# Design review of a minibinder for a Bacillota helix-turn-helix protein

The target is a DNA-binding helix-turn-helix protein from Bacillota.

Target sequence: MYIPKSSEIKRRRLEAGYNCQELSLRAGLPKNAIYRIELDQSRYTYPIRARAIAKALRCKVEDIFTITEGA

Starting binder sequence: SYLLSKEEALDLLDIGYDSWADKNLGGKEVAKLSKKEKKLSKKVMKKFNYFESLIESGKFSEKDQKEMLDFFKSQ

Predicted complex (target, then binder):
Amino acid sequence: MYIPKSSEIKRRRLEAGYNCQELSLRAGLPKNAIYRIELDQSRYTYPIRARAIAKALRCKVEDIFTITEGA
Amino acid sequence: SYLLSKEEALDLLDIGYDSWADKNLGGKEVAKLSKKEKKLSKKVMKKFNYFESLIESGKFSEKDQKEMLDFFKSQ
């Protein structure tokens, strides 16, 4: 599982000029996916979702997620 | 067998969508989807957005939970 770096995602999203819904849709995700991550309401993220967000932000997955099993 | 909390229901919804997208779209960018895949993706995303709305508004019943779980099984 991946743990989002919520502040880093927000910083990169704002630098790219997206609101949360725009980034979600660009990543091919349900409209509130990014909003819930940035509010820390999605504590864990599946790898495919994490990769989709990284692609949309043009960065590496490890730039915006911690790759751990929670231990 | 029990009503999920809001957090549990949202986590399950996210996993359900991601598993579906991995299986059916192969992680392709939206721009690279076929016309058929775009139509299917839009239909499925509308369904997931519907369940998210019920969960967020506090209107997510045991019946709604069963419908959501059955939807995942049909995928």
């Amino acid at each position: 599982m991946y743990i989002p770096k919520s502040s880093e995602i927000k910083r990169r999203r704002l630098e790219a000029g997206y609101n949360c819904q725009e980034l979600s849709l660009r990543a091919g995700l349900p409209k509130n996916a990014i909003y819930r991550i940035e509010l820390d309401q999605s504590r864990y993220t599946y790898p495919i979702r994490a990769r989709a967000i990284a692609k949309a932000l043009r960065c590496k997955v490890e730039d915006i997620f911690t790759i751990t099993e929670g231990a | 067998s029990y009503l999920l909390s809001k957090e549990e229901a949202l986590d399950l919804l996210d996993i359900g969508y991601d598993s579906w997208a991995d299986k059916n779209l192969g992680g392709k960018e939206v721009a690279k989807l076929s016309k058929k895949e775009k139509k299917l993706s839009k239909k499925v995303m509308k369904k997931f957005n519907y369940f998210e709305s019920l969960i967020e508004s506090g209107k997510f019943s045991e019946k709604d939970q069963k419908e959501m779980l059955d939807f995942f099984k049909s995928q």

All structures here are predictions, and effects on binding are computed from them rather than measured.

1. Histidine in place of the binder's Tyr17, with leucine in place of Glu56, is predicted to improve binding. On the first helix, His17 does what tyrosine did, hydrogen bonding to the backbone of target Gly28 and resting against target Leu29 and Pro30. On the second helix, Glu56 only grazed target Arg36, whereas Leu56 lies against both it and target Asn32. Binder Asn49 and Glu52 also gain hydrogen bonds to the target backbone, at Lys31 and Asn32 respectively. A better seated second helix may explain the gain, though neither edit is tested alone. This design becomes the current lead.

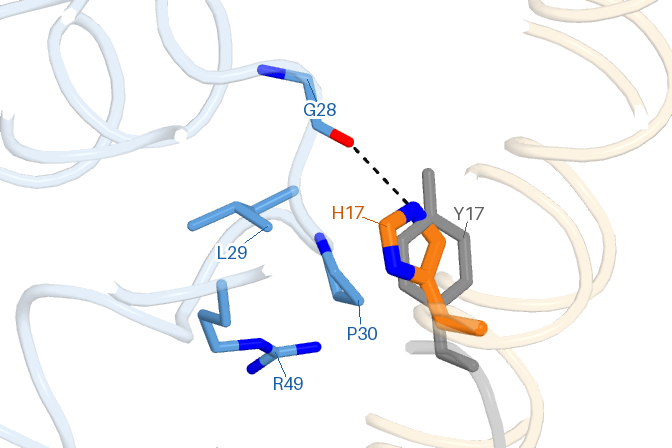
Histidine (orange) in place of binder Tyr17 (gray), with target Gly28, Leu29, Pro30 and Arg49 in blue. In every panel, a dashed line is a polar contact in that particular model; the discussion ignores those that don't recur across predictions.

2. Phenylalanine in place of Met45, on the binder's second helix, is predicted to be severely damaging. Methionine fits against target Leu29 and Pro30, but with phenylalanine the binder cannot be placed reliably on the target. A rigid ring may be unable to follow a surface that a flexible chain can. The edit is dropped.

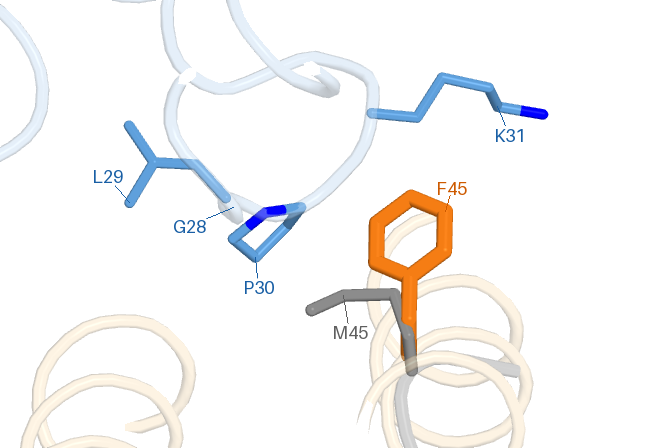
Phenylalanine in place of Met45, overlaid on the earlier pose beside target Gly28, Leu29, Pro30 and Lys31.

3. Threonine in place of the same Met45 is predicted to impair binding greatly. No dependable complex emerges, and the current lead stands. Short, branched and polar, threonine probably cannot cover target Leu29 and Pro30 as methionine does. Taken with phenylalanine, this suggests a need for both reach and flexibility.

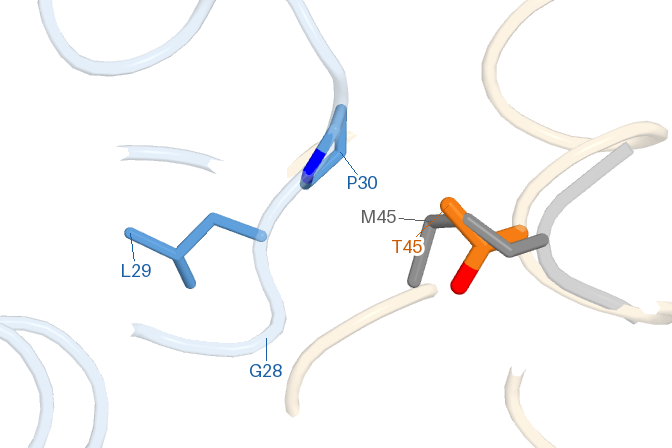
Threonine in place of Met45, overlaid on the earlier pose beside target Gly28, Leu29 and Pro30.

4. With proline in place of the binder's Asp11, predicted binding is sharply impaired. Aspartate only brushes target Tyr46, yet the variant has no credible bound arrangement and is set aside. The likely cause is structural, since proline lacks the backbone amide hydrogen that would help hold the first helix together.

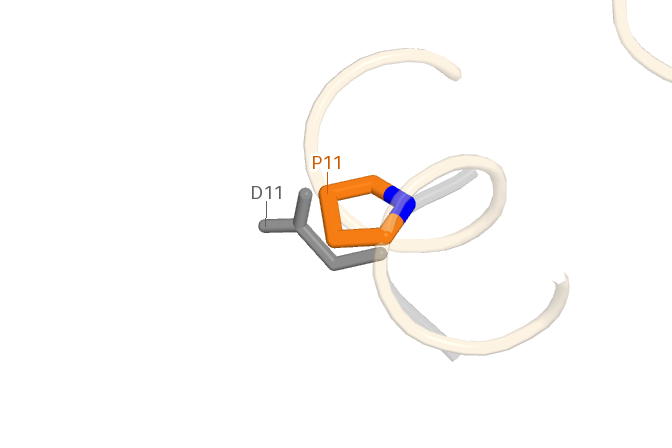
Proline in place of binder Asp11, overlaid on the earlier pose.

5. Phenylalanine in place of Leu10 and histidine in place of Asp14, both on the binder's first helix, are predicted to be highly damaging. In the current lead, Leu10 leans on target Arg36, and Asp14 forms salt bridges with target Arg36 and Arg49. The variant's placement is uncertain. Losing the negative charge between two arginines is a plausible cause, although the added bulk at position 10 may contribute. Neither edit is kept.

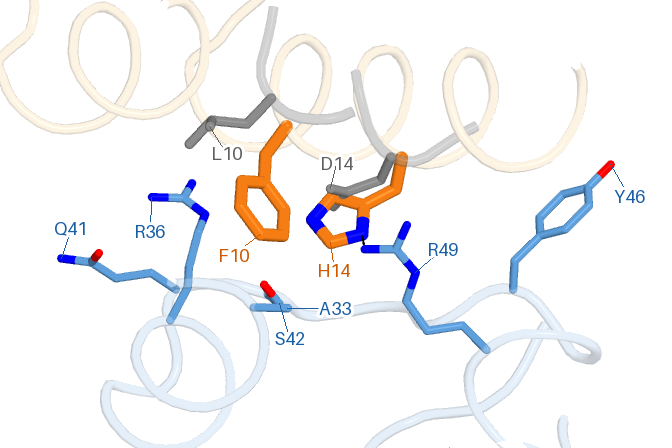
Histidine in place of Asp14 and phenylalanine in place of Leu10, near target Ala33, Arg36, Tyr46 and Arg49.

6. Glutamine in place of Val30 in the binder's loop, with alanine in place of Glu52 on its second helix, is predicted to impair binding severely. Val30 only skims target residues Leu25 to Gly28. Glu52 does much more, hydrogen bonding to the backbone of target Lys31 and Asn32 and to the Asn32 side chain, and forming a salt bridge with target Arg36. An alanine side chain can make none of these bonds, but with paired edits and no trustworthy complex the blame cannot be divided. The current lead is unchanged.

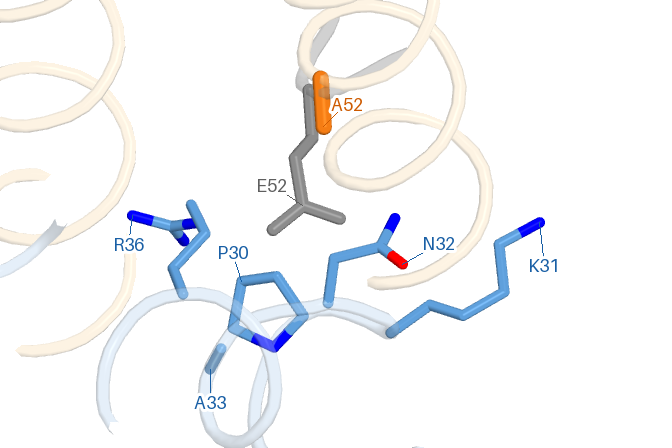
Alanine in place of Glu52, overlaid on the earlier pose near target Pro30, Lys31, Asn32 and Arg36.

7. On its own, alanine in place of the binder's Val30 is predicted to be very damaging. The binder finds no convincing position, which valine's faint contact with target Leu25 to Gly28 does not explain. Valine may help shape the loop, and it stays. Its sensitivity also cautions against blaming the previous outcome on Glu52 alone.

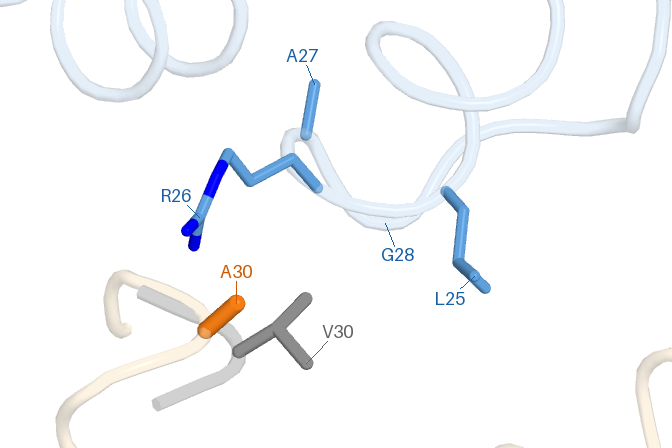
Alanine in place of Val30, overlaid on the earlier pose beside target Leu25, Arg26, Ala27 and Gly28.

8. Phenylalanine in place of Asp18 on the binder's first helix, with lysine in place of Glu29 in its loop, is predicted to impair binding heavily. Asp18 lies against target Ile48 and pairs with target Arg49, while Glu29 forms a salt bridge with target Lys55. The new contacts cannot be read with confidence. Removing both acids and adding a positive charge probably suits this basic surface poorly, and both edits are discarded.

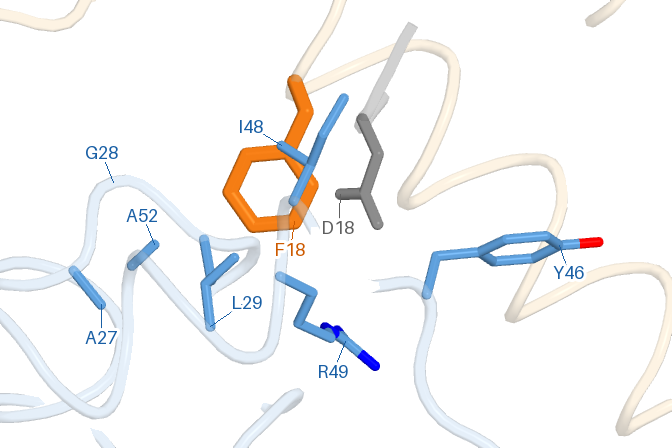
Phenylalanine in place of Asp18, near target Leu29, Tyr46, Ile48 and Arg49.

9. Tryptophan in place of each of the binder's Asp14 and Ile15 is predicted to be severely damaging. Asp14 bridges target Arg36 and Arg49, and Ile15 meets target Tyr46, whereas the variant has no well-defined binding mode. Lost charge pairing, crowding by adjacent large rings, or both could be responsible. The current lead holds.

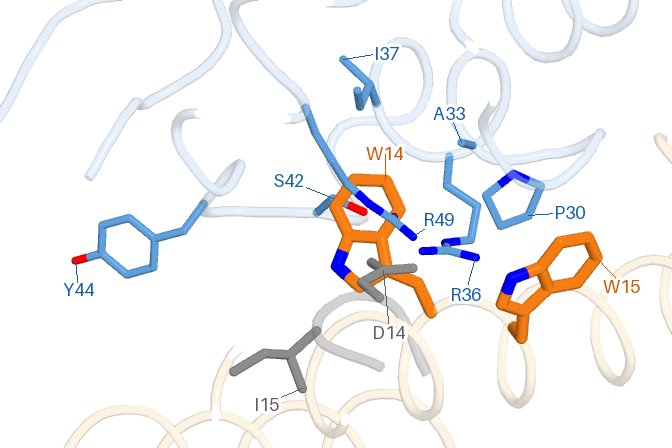
Tryptophans in place of Asp14 and Ile15, near target Pro30, Arg36, Tyr44 and Arg49.

10. Tyrosine in place of the binder's Val30 is predicted to impair binding greatly. Valine's light touch on target Leu25 to Gly28 gives way to an unreliable complex, so the contacts offer little explanation. With both a smaller and a larger side chain faring badly, the loop may need something of valine's size and shape. Valine is retained.

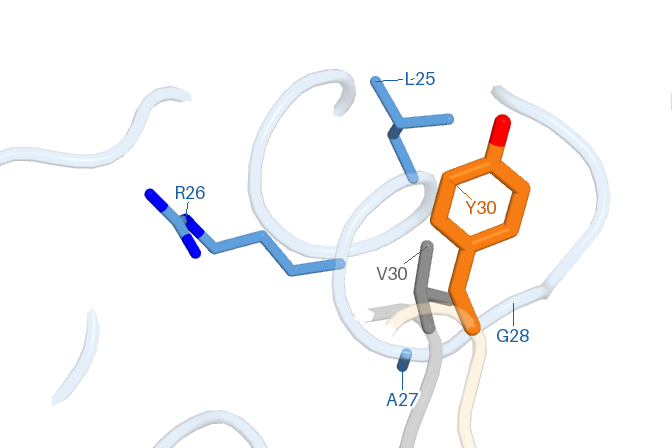
Tyrosine in place of Val30, beside target Leu25, Arg26, Ala27 and Gly28.

11. Phenylalanine in place of Asp18 and leucine in place of Glu52, one on each binder helix, are predicted to be highly damaging. These edits remove the salt bridge partners of target Arg49 and Arg36, along with the carboxylate that bonds to target Lys31 and Asn32, and leave the docking unresolved. Hydrophobic bulk appears a poor substitute for this set of polar interactions. Neither edit goes forward.

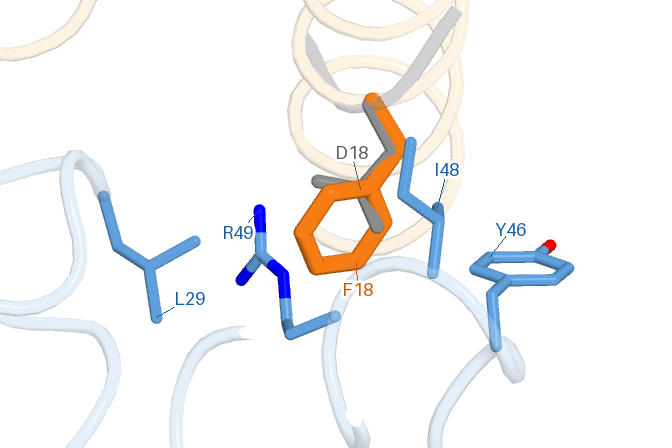
Phenylalanine in place of Asp18, overlaid on the earlier pose near target Leu29, Tyr46, Ile48 and Arg49.

12. Methionine in place of Glu29 in the binder's loop, with leucine in place of Ser41 on its second helix, is predicted to be advantageous. Met29 gives up the salt bridge to target Lys55 but still lies along that residue. Ser41 had no consistent target contact, and Leu41 just reaches target Gly28. These small changes hardly explain the gain, though leucine, a better helix former than serine, may steady the binder. Both edits enter the current lead.

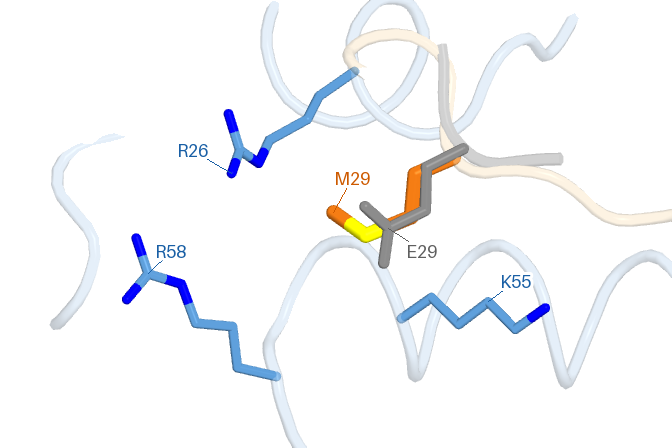
Methionine in place of Glu29, near target Arg26, Lys55 and Arg58.

13. With methionine in place of Ile15 on the binder's first helix, binding is predicted to improve. Both side chains sit against target Tyr46, and binder Asp18 now touches that ring too. Unbranched methionine may let the helix settle more snugly around the tyrosine. This design takes over as the current lead.

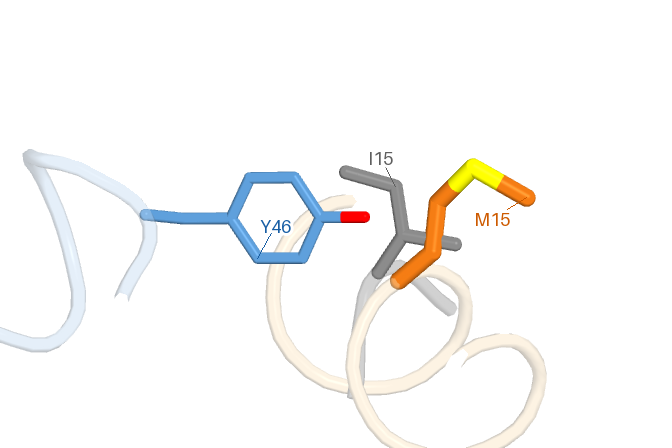
Methionine in place of Ile15, beside target Tyr46.

14. Glutamate in place of Met29, restoring the binder's starting residue, is predicted to be advantageous. Like methionine, it rests against target Lys55, and the earlier salt bridge does not reappear. General attraction to a basic surface may account for the gain. The result hints that Leu41 was the useful edit in design 12, although position 15 has changed since. Glu29 joins the current lead.

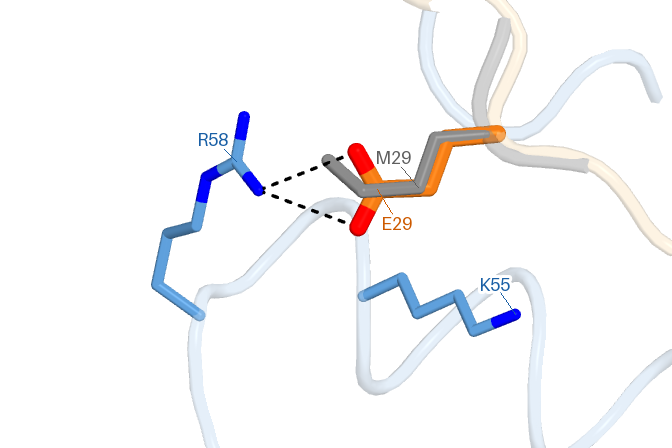
Glutamate in place of Met29, near target Lys55 and Arg58.

15. Tryptophan in place of the binder's Met15, with glutamate in place of Asn49 on its second helix, is predicted to impair binding markedly. Trp15 still meets target Tyr46, to which binder Asp11 gains a hydrogen bond. Glu49 keeps the bond to the backbone of target Lys31 and adds contact with that residue. Elsewhere, however, the backbone of binder Gly27 loses its hydrogen bond to target Lys55, and target Asn32 loses both its backbone bond to binder Glu52 and its contact with binder Leu56. The local gains seem to cost the wider fit, and neither edit is kept.

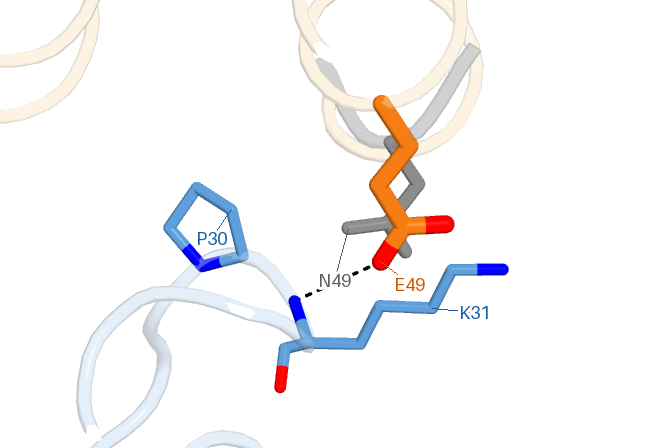
Glutamate in place of Asn49, beside target Pro30 and Lys31.

16. Tyrosine in place of the binder's His17, again with glutamate in place of Asn49, is predicted to be very damaging. Both keep their hydrogen bonds to the target backbone, with Tyr17 adding contact at target Gly28 and Glu49 at target Pro30 and Lys31. Yet binder Val30 comes away from target Arg26, and binder Glu52 and Leu56 suffer the same losses at target Asn32 as in design 15. That repetition casts suspicion on the shared Glu49 without isolating it. The current lead remains.

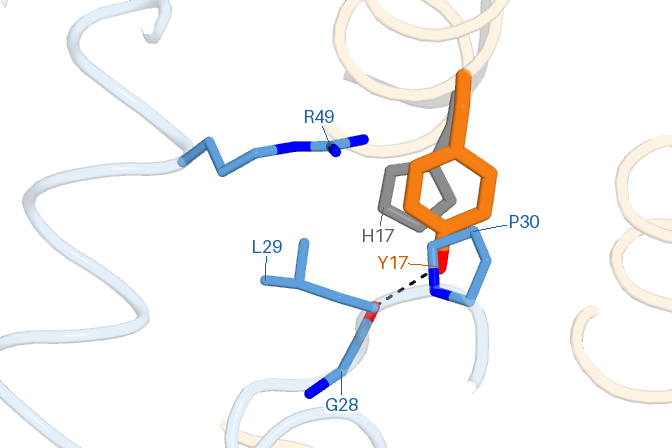
Tyrosine in place of His17, near target Gly28, Leu29, Pro30 and Arg49.

17. Glutamate in place of the binder's Asp14 is predicted to impair binding severely. The charge is preserved, yet no reliable complex forms in the model. The salt bridges to target Arg36 and Arg49 apparently depend on geometry that one extra methylene upsets. Aspartate stays.

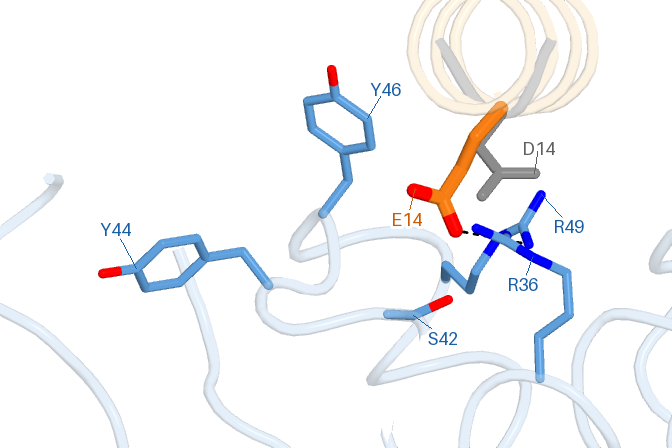
Glutamate in place of Asp14, near target Arg36, Tyr44, Tyr46 and Arg49.

18. Valine in place of the binder's Asp18 is predicted to be strongly damaging. Valine still contacts target Tyr46, Ile48 and Arg49 but cannot form the salt bridge to that arginine. Binder Asp22 also parts from target Ile48, and binder Gly27 loses its bond to target Lys55. Filling the space seems insufficient without the charge, and the edit is dropped.

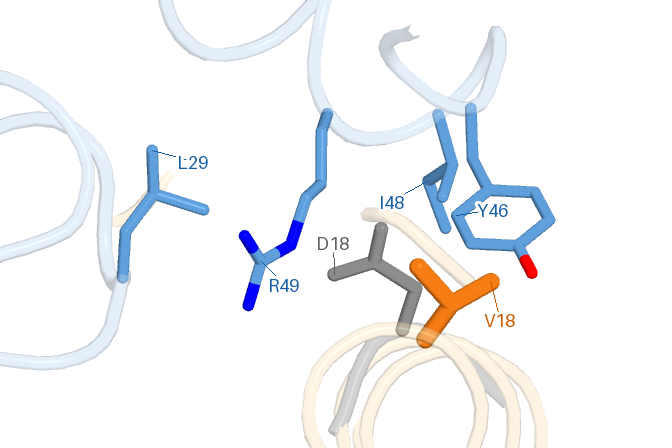
Valine in place of Asp18, near target Leu29, Tyr46, Ile48 and Arg49.

19. With aspartate in place of the binder's Asn49, predicted binding is greatly impaired. The hydrogen bond to the backbone of target Lys31 survives and contact with that residue grows, so the contacts do not explain the loss. Because the side chains are so alike in shape, charge is the likely cause, perhaps through repulsion from binder Glu52 a helical turn away. This would also fit both Glu49 designs. Asparagine is retained.

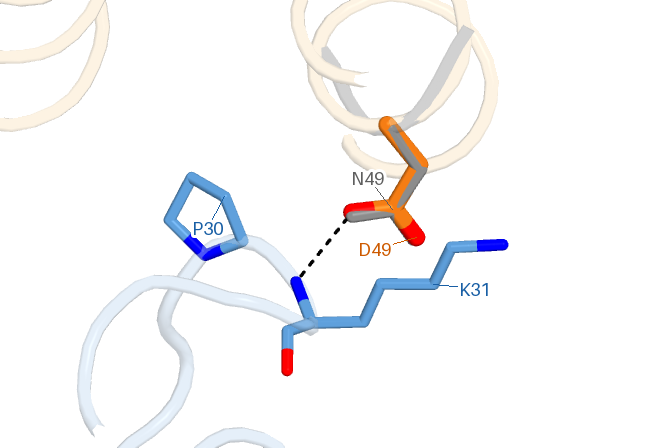
Aspartate in place of Asn49, beside target Pro30 and Lys31.

The best overall is design 14, which carries methionine in place of Ile15, histidine in place of Tyr17, leucine in place of Ser41 and leucine in place of Glu56. Its interface is modelled with confidence, and its predicted binding is far better than that of the start.

Final binder sequence: SYLLSKEEALDLLDMGHDSWADKNLGGKEVAKLSKKEKKLLKKVMKKFNYFESLILSGKFSEKDQKEMLDFFKSQ

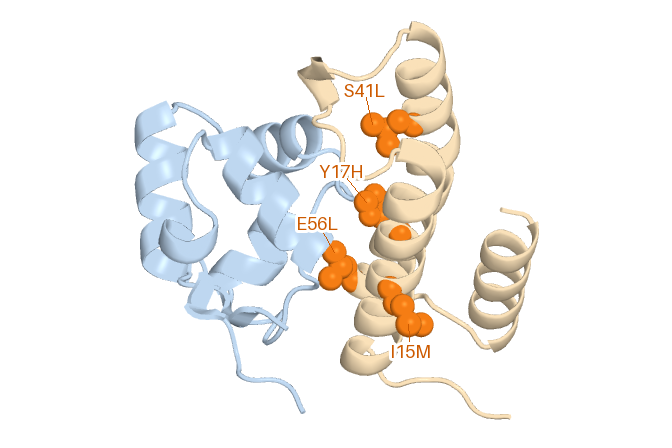
The final complex, with the target pale blue, the binder pale orange and side chains that differ from the start as orange spheres.

Against this target, the predictions favor precisely placed acids on the binder: Asp14 between target Arg36 and Arg49, Asp18 at target Arg49 and, on the evidence of contacts and paired edits, Glu52 at target Asn32 and Arg36. They favor neutral Asn49 for the backbone of target Lys31, while histidine at binder position 17 serves the backbone of target Gly28. Around these polar contacts they prefer nonaromatic hydrophobic side chains: Met45 over target Leu29 and Pro30, Met15 against target Tyr46, and Leu10 and Leu56 along target Arg36, with Leu41 at the edge of the interface. The binder's loop does best with Glu29 near target Lys55 and Val30 near target Arg26. The predictions disfavor lengthening binder Asp14, making Asp18 hydrophobic, putting an acid at position 49, changing the size of Val30, exchanging Met45 for a ring or a short polar residue, and placing proline at position 11 in the first helix.